# Mutating an antibody Fv against a MaoC family dehydratase

The target is a MaoC family dehydratase from an unclassified Sphingobium: MAGNDIVYFEDIAIGDRFDFGPLTLSREESIAFAAEFDPQPFHLTDEAAAQTHFGAIAASGWHTTALFMKMFVAAMQKEPGRQAASLGAIGVDELRWLRPVRPGDTLRGTNEVIEKTASKTRPEMGIVRNKVTIYNQDHKPVLTMIPIAMWRTRPV

The starting Fv, with VH and VL each numbered sequentially: VH: EVQLVESGGGLVQPGGSLRLSCATSGYTIDDYNTHWMRQAPGKGLEWVAGISFDETITSYADSVKGRFTISVDKSKNTLYLQMNSLRAEDTAVYYCARDMNLGFALLLGIIDVWGQGTLVTVSS VL: DIQMTQSPSSLSASVGDRVTITCRASQDIDDYLNWYQQKPGKAPKLLIYYAKNLQSGVPSRFSGSGSGTDYTLTISSLQPEDFATYYCQQYDDLPLTFGAGTKVEIK

Here is the predicted structure of the unmutated complex.
């Protein structure tokens, strides 16, 4: 009865909100990610970053985006069955890196359902658009985006 | 050589309108965030408005919100400030300003190049 | 809005003097602070960005220091061309805000 209720497309409401984090980004983690995936000098050394608008070393924006998934998945694991009707995401709209993320920053965020659209051609699924905002320890937004998720409709 | 040249200033009556232009050269305007600043005669500097390089973010000082509109014509490398419902307190030299920030959609204003300014006088 | 309180409002100094100008923010701005120089009838010129970083072409006698809410511009040995008005400006949050300026005059 309780604890196994699957969240289907119909159970999702506009305005539903889900919080995630906190997560603290270490300097070692920031540099390691950038060295592998985004090896621009201003993500790797303080000297290089000081000569740019970053002013001091900054994490890759792609790293911050990946940390969203880490925090989101960790938070979702506390609600068994919530993801059972999820069909994954088809993309992300309007990704913006708003503020540098620095080594030592603590990130947290919110996910809010802003749109839901039933598929007219695939009645077994619907599309949910979510507004994601990630904040630093000073409550300043560092990232916004709109993930576009697919969800199963309730079986007949 | 990077240059920003403002034009369109002048004398206007309260309640009137004026459109300022900023012709940019020596760089591509669509690579930089851009701002309007102003300085009333004998006074300090004030930020007026900003627009992101991709035009998805605009922001305005509270004193001008709803009356002023910042815009860009990328084909002409020109920044504009449409000023409506002008007031005496809008009297200032207006500067266009290039923002050094190349990597963020936010208007994190490190102004590395300023124009020489155009005077707007709002007086009866 | 983040208020920037700049002091002194003016000072008189001689060529060769060490000059310090201070700027206090109404909240922690995490080194998101710039310094500008403005001469009469001219546009401002960027000197220092991110509190401490010297803009290209700016003489090394200019330096920035501070953190949190309290920031300082220092001119180690004042030169004739340094007589101007100096402004701090924060960019930690919108609206961007400036200090009221410090006029440095010849003694």
């Amino acid at each position: 009865m309780a604890g196994n209720d699957i969240v289907y497309f119909e159970d999702i409401a506009i305005g539903d909100r889900f919080d995630f984090g906190p997560l603290t980004l270490s300097r070692e983690e920031s540099i390691a990610f950038a060295a592998e995936f985004d090896p621009q000098p201003f993500h790797l050394t303080d000297e290089a970053a000081a000569q740019t608008h970053f002013g001091a070393i900054a994490a890759s924006g792609w790293h911050t985006t990946a940390l969203f998934m880490k925090m989101f998945v960790a938070a979702m694991q506390k609600e068994p069955g919530r993801q059972a009707a999820s069909l994954g995401a088809i993309g992300v709209d309007e990704l913006r890196w708003l503020r540098p993320v620095r080594p030592g920053d603590t990130l947290r965020g919110t996910n809010e359902v802003i749109e839901k659209t039933a598929s007219k051609t695939r009645p077994e699924m619907g599309i949910v658009r979510n507004k994601v905002t990630i904040y630093n320890q000073d409550h300043k937004p560092v990232l916004t985006m709109i993930p576009i998720a697919m969800w199963r409709t309730r079986p007949v | 050589e990077v240059q920003l040249v403002e034009s369109g200033g002048g004398l206007v009556q309260p309640g009137g309108s004026l459109r300022l232009s900023c012709a940019t050269s020596g760089y591509t305007i669509d690579d930089y965030n851009t701002h309007w600043m102003r300085q009333a005669p004998g006074k300090g500097l004030e930020w007026v408005a900003g627009i992101s390089f991709d035009e998805t973010i605009t922001s305005y000082a509270d004193s001008v919100k709803g009356r002023f509109t910042i815009s860009v014509d990328k084909s002409k490398n020109t920044l504009y400030l449409q000023m409506n419902s002008l007031r005496a307190e809008d009297t200032a030299v207006y500067y266009c300003a290039r923002d050094m920030n190349l990597g963020f959609a936010l208007l994190l204003g490190i102004i590395d190049v300023w124009g020489q300014g155009t005077l707007v006088t709002v007086s009866s | 809005d983040i208020q920037m309180t700049q002091s002194p409002s003016s000072l008189s100094a001689s060529v060769g003097d060490r000059v310090t100008i201070t700027c206090r923010a109404s909240q922690d701005i995490d080194d998101y602070l710039n310094w500008y120089q403005q001469k009469p009838g001219k546009a401002p010129k960027l000197l220092i960005y991110y509190a401490k970083n010297l803009q290209s072409g700016v003489p090394s006698r200019f330096s920035g220091s501070g953190s949190g809410t309290d920031y300082t511009l220092t001119i180690s040995s004042l030169q004739p061309e340094d007589f101007a008005t100096y402004y701090c400006q924060q960019y930690d949050d919108l609206p961007l805000t400036f200090g009221a300026g410090t006029k440095v005059e010849i003694k």

All structures and outcomes here come from a structure prediction model, not from measurement, and real binding may differ.

## 1. VH F104Y + VL D92Y

VH F104, in CDR-H3, rests against target H53, F54 and the loop from W97 to P100. VL D92, in CDR-L3, forms salt bridges with target R99 and K140 and a backbone hydrogen bond with R99.

Predicted binding is much weaker, so the starting design remains the running best. The model cannot place the variant reliably. Tyrosine cannot replace aspartate in a salt bridge, which is a likely cost, though the added hydroxyl at VH 104 may also matter.

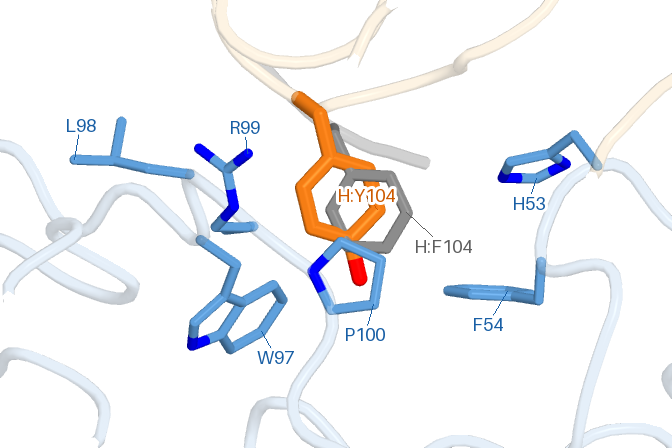
VH F104Y, with the old side chain in gray, the new one in orange, and target H53, F54 and W97 to P100 in blue. In every panel, a dashed line is a polar contact in that particular model; the text follows the consensus of the predictions, so the two can differ.

## 2. VH L102I + VL Y32F

VH L102 only grazes target H53, while VL Y32, in CDR-L1, hydrogen bonds to target R102.

This variant is far inferior by the score and is dropped. Its binding geometry is uncertain. Both mutations look conservative, but phenylalanine lacks the hydroxyl that probably holds the arginine, and isoleucine branches closer to the backbone, which could disturb CDR-H3.

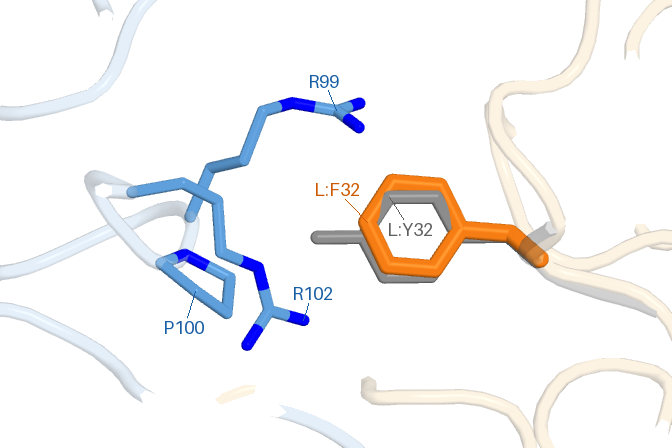
VL Y32F, laid onto the earlier design's pose, near target R99, P100 and R102.

## 3. VH G103Y + VH L108Q

Both CDR-H3 residues make only slight contact, G103 with target W97 and L108 with target L98, R99 and P100.

The pair weakens predicted binding and is not kept. No dependable pose emerges, so contacts cannot explain the loss. Replacing a flexible glycine and a nonpolar leucine together may change the loop's shape.

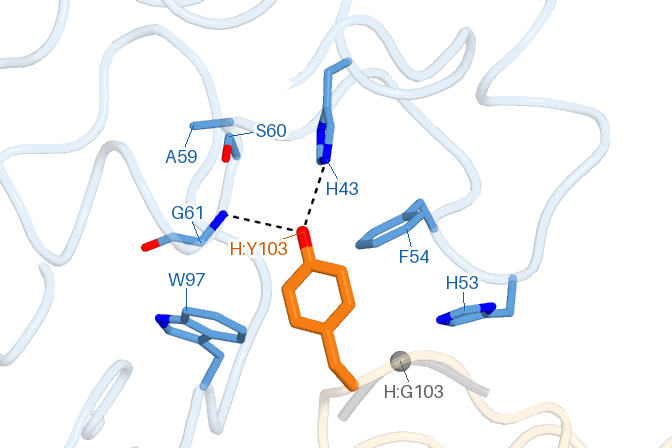
VH G103Y among target residues including H53, F54 and W97.

## 4. VH G103N + VL Y50W

VH G103 lies at the edge of target W97. VL Y50, in CDR-L2, sits against target G55, A56 and R102.

Predicted binding becomes much weaker, and the running best stands. The model settles on no clear arrangement. Tryptophan may fit poorly where tyrosine lies close to the target loop, or asparagine may restrict CDR-H3.

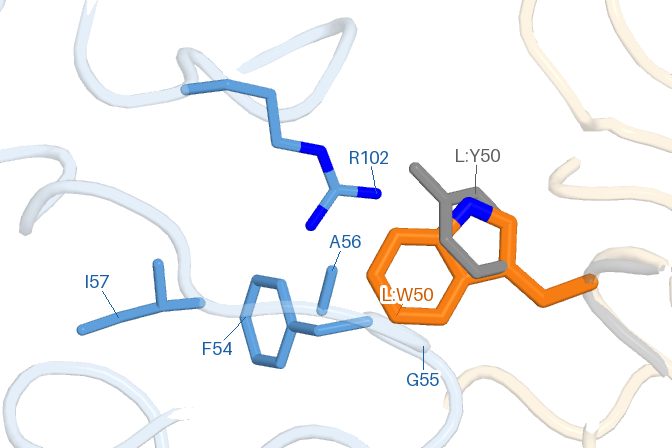
VL Y50W, overlaid on the earlier design's pose, beside target G55, A56 and R102.

## 5. VH G103Y + VL Y49F

VH G103, which brushes target W97, again becomes tyrosine. VL Y49, a framework residue, hydrogen bonds to the backbone of target A50.

Predicted binding is stronger, and both mutations enter the running best. VH Y103 now presses against target H53, while VH F104 lets go of target R99 and P100. VL F49 loses the hydrogen bond and only skims target A50 and T52. The new aromatic contact may outweigh these losses, but G103Y was also in variant 3, so its value seems to depend on the accompanying mutation.

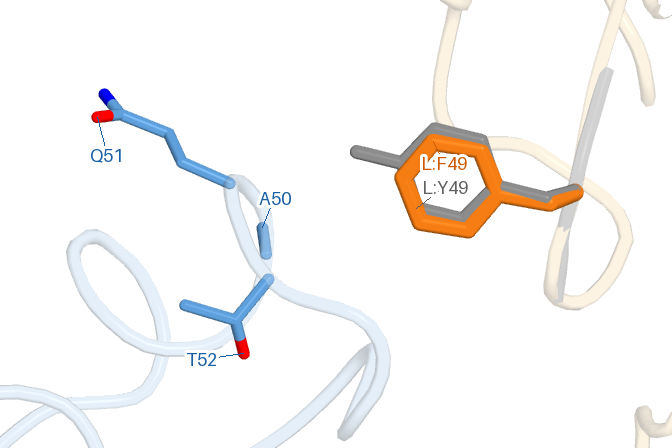
VL Y49F beside target A50, Q51 and T52.

## 6. VH L102Q + VH L108Y

In the running best, VH L102 has a glancing contact with target H53, and VH L108 leans on target P100.

The variant is about level by the score and is not adopted. VH Q102 has no lasting target contact, while VH Y108 reaches target H53 as well as P100. A small gain may offset a small loss, or neither position may contribute much in this design.

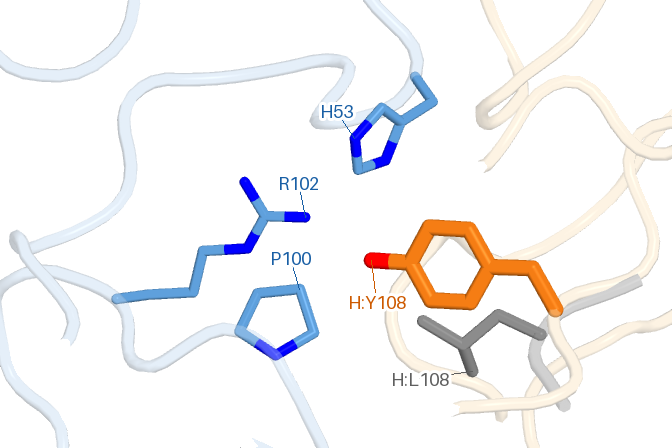
VH L108Y with target H53, P100 and R102.

## 7. VH L106F + VL D92S

VH L106 lies against target L98 and R99. VL D92 engages target R99 and K140 through salt bridges and backbone hydrogen bonds.

Much weaker predicted binding rules this variant out, and its pose is unresolved. Serine is short and uncharged, so lost charge pairing is a plausible cause. The larger ring at VH 106 could add crowding.

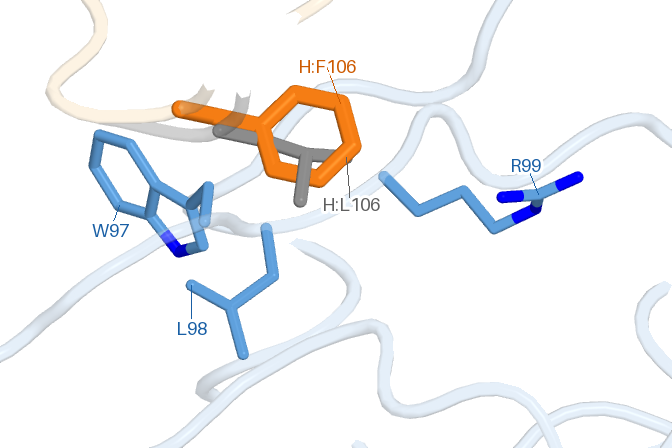
VH L106F next to target W97, L98 and R99.

## 8. VH F104K + VL D92I

VH F104 now touches the aromatic target residues F54 and W97, and VL D92 pairs with target R99 and K140.

By the score, the variant is far inferior, leaving the running best unchanged. There is no trustworthy pose to inspect. Adding a positive charge and removing a negative one probably both suit this arginine-rich surface poorly, and lysine also gives up the aromatic ring.

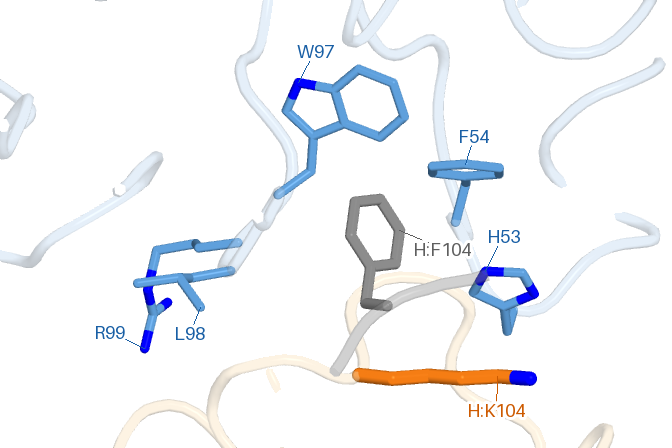
VH F104K, placed on the earlier design's pose, with target H53, F54 and W97 to R99.

## 9. VH F104W + VL D30H

VH F104 contacts target F54 and W97. VL D30, in CDR-L1, sits near another negative charge, target D138.

This variant is superior by the score and becomes the running best. VH W104 lies against target R96, and VL H30 both touches and hydrogen bonds to target D138. A broad indole ring is a good partner for arginine, and histidine likely turns a repulsion into an attraction. Either mutation, or both, could supply the gain.

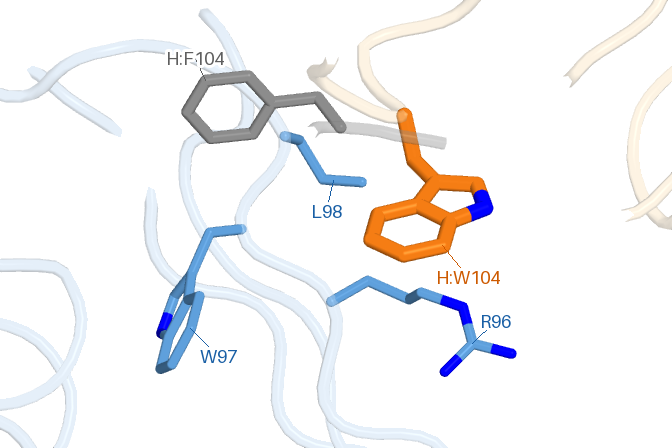
VH F104W near target R96, W97 and L98, with the old binder laid onto the new pose.

## 10. VH T56S + VH L108D

VH T56, in CDR-H2, has no consistent contact with the target. VH L108 just reaches target L98, R99 and P100.

Predicted binding is essentially unchanged, and so the running best stays. VH S56 still has no steady partner. VH D108 forms a salt bridge with target R99, while VH L102 loses its contact with target H53. These changes may cancel, or the bridge may barely repay the cost of stripping water from its charges.

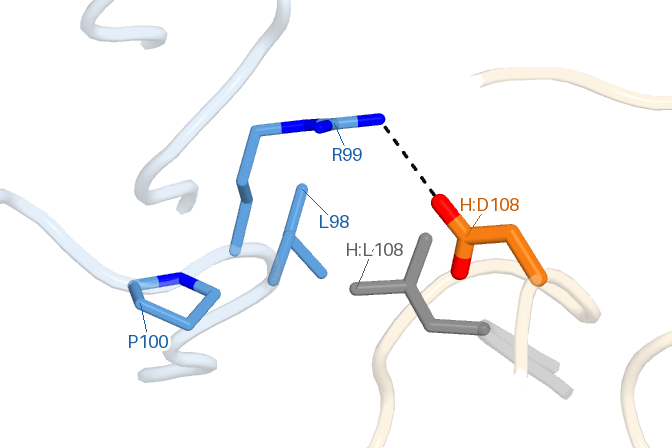
VH L108D beside target L98, R99 and P100.

## 11. VL Y50H + VL D92L

VL Y50 covers target G55, A56 and R102, and now also hydrogen bonds to R102. VL D92 bridges target R99 and K140.

The result is much weaker predicted binding, and neither mutation is kept. Although the pose is uncertain, leucine cannot balance the two positive charges, and the smaller histidine probably covers less of the target than tyrosine does.

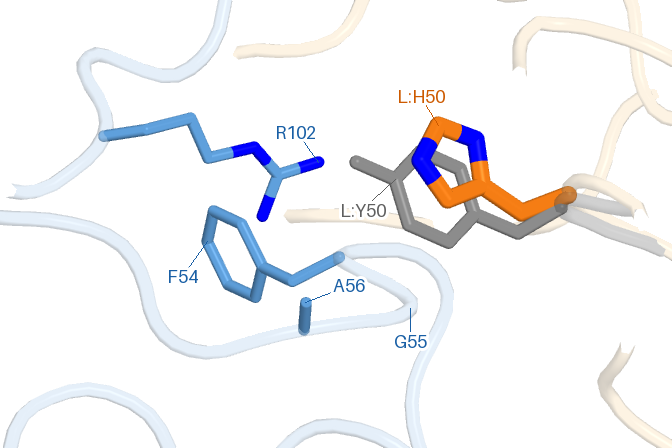
VL Y50H, superimposed on the earlier design's pose, with target F54, G55, A56 and R102.

## 12. VH Y103E + VL Y32N

VH Y103 by now spans target H53, F54 and W97 to P100, the patch that VH F104 occupied at the start. VL Y32 hydrogen bonds to target R102.

The variant proves far inferior by the score and is set aside. VH E103 keeps only target F54, and VL N32 has no stable contact. VH N101 picks up target H53 and VH W104 picks up F54, but VH L102 and VL H30 lose packing, and VL Y50 loses its hydrogen bond. Removing both tyrosines likely costs more than this rearrangement recovers.

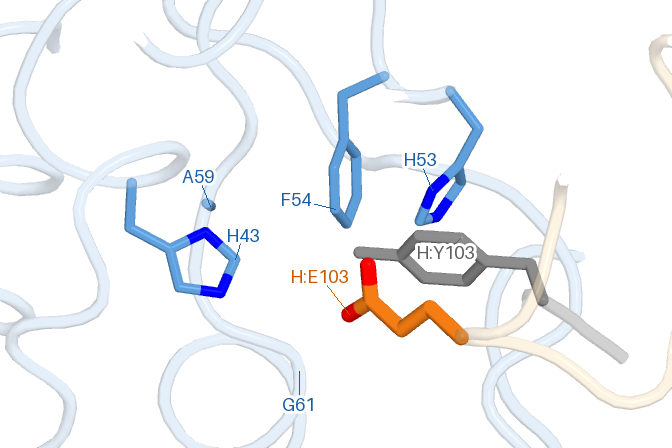
VH Y103E near target H43, H53 and F54, with the old binder laid onto the new pose.

## 13. VH L102I + VL D92Q

VH L102 rests on target H53, and VL D92 holds its salt bridges to target R99 and K140.

Predicted binding is far weaker than for the running best, which is retained. The variant cannot be placed with confidence. Glutamine can hydrogen bond but has no charge, suggesting that polarity alone is not enough at VL 92. However, L102I was also in variant 2 and may share the blame.

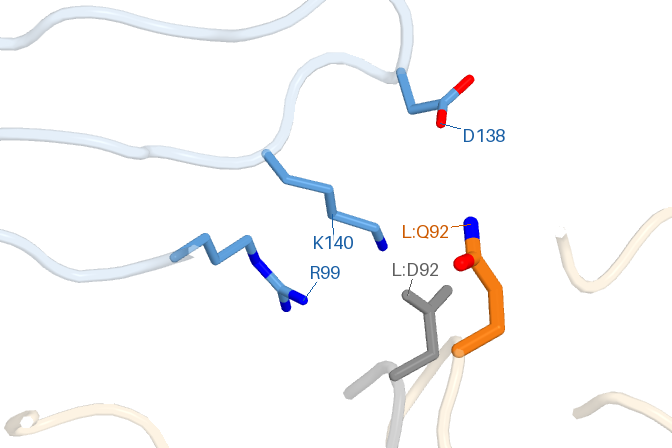
VL D92Q with target R99, D138 and K140.

## 14. VH L102F + VL N53M

VH L102 contacts target H53. VL N53, in CDR-L2, touches target A50 and hydrogen bonds to the backbone of target G55.

This pair is much inferior by the score and is discarded. VL M53 keeps the contact with target A50 but loses the hydrogen bond, and VH F102 finds no steady partner. Some packing is gained elsewhere, yet VH I110 leaves target H53 and VL Y50 loses its hydrogen bond to target R102. Added hydrophobic bulk seems a poor substitute for these specific contacts.

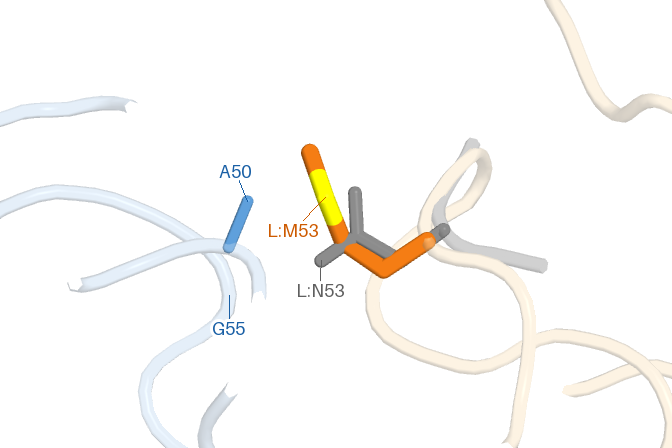
VL N53M beside target A50 and G55.

## 15. VH D99S + VH L108D

VH D99, at the base of CDR-H3, makes no regular target contact. VH L108 lightly touches target L98, R99 and P100.

Stronger predicted binding makes this the running best. Neither new side chain holds the target steadily, so direct contacts do not explain the gain. Elsewhere, VH L102 reaches target F54, VH D112 meets target H53, and VH W104 forms a backbone-to-backbone hydrogen bond with target W97, while VL Y50 loses its hydrogen bond to target R102.

The mutations may help CDR-H3 settle differently. Variant 10 also carried L108D and changed little, which points to D99S or the combination, though D99S is not tested alone.

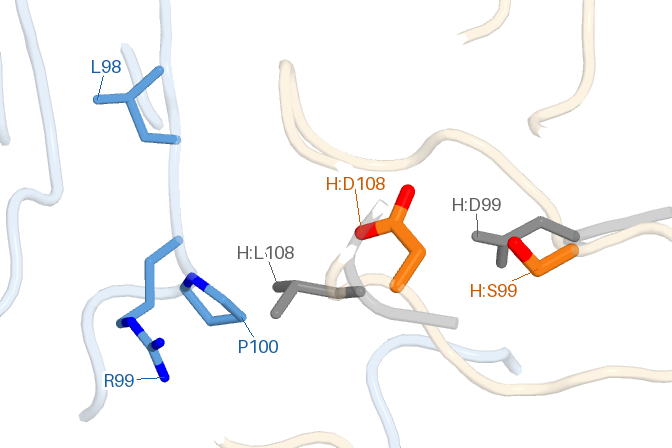
VH D99S + VH L108D with target L98, R99 and P100.

## 16. VH L102G + VL H30D

VH L102 lies across target H53 and F54, while VL H30 touches and hydrogen bonds to target D138.

Predicted binding is weaker, and the running best is kept. VH G102 has no steady contact, and VL D30 again puts a negative charge near target D138. The pose shifts: VH Y103 releases target L98, R99 and P100, and VH W104 gains target F54, L98 and R99. Lost packing and renewed repulsion may both contribute.

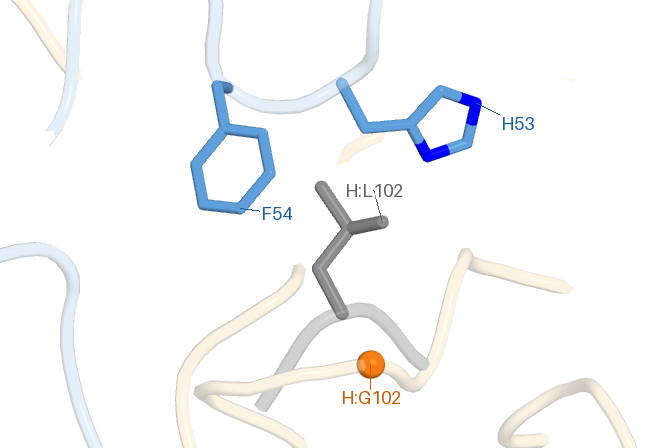
VH L102G next to target H53 and F54.

## The final design and what the target favors

The best design overall is variant 15, with far stronger predicted binding than the start and an interface modelled with moderate confidence. It carries VH D99S + G103Y + F104W + L108D and VL D30H + Y49F.

Its sequence is: VH: EVQLVESGGGLVQPGGSLRLSCATSGYTIDDYNTHWMRQAPGKGLEWVAGISFDETITSYADSVKGRFTISVDKSKNTLYLQMNSLRAEDTAVYYCARSMNLYWALLDGIIDVWGQGTLVTVSS VL: DIQMTQSPSSLSASVGDRVTITCRASQDIHDYLNWYQQKPGKAPKLLIFYAKNLQSGVPSRFSGSGSGTDYTLTISSLQPEDFATYYCQQYDDLPLTFGAGTKVEIK

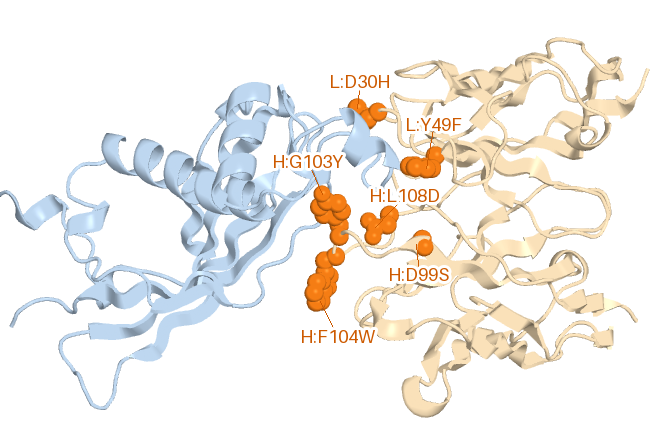
The final complex, with the target in pale blue, the binder in pale orange and side chains that differ from the start as orange spheres.

Because the mutations come in pairs, preferences at single positions are inferences. In VH, the predictions favor an aromatic and nonpolar CDR-H3 tip: tyrosine at 103 over target F54 and W97 to P100, tryptophan at 104 against target R96, and leucine at 102 on target H53 and F54. VH M100, I110 and D112 also surround target H53. Serine at VH 99 with aspartate at 108 appears to help indirectly.

In VL, the predictions favor matched polar partners: aspartate at 92 for target R99 and K140, histidine at 30 for target D138, tyrosines at 32 and 50 around target R102, and asparagine at 53 for the backbone of target G55. The hydroxyl at VL 49 appears dispensable.

The most consistent warning concerns VL D92, since every variant that replaces it has much weaker predicted binding. The predictions also argue against a negative charge at VL 30, charged replacements for the rings at VH 103 and 104, and giving up VL Y32, Y50 or N53.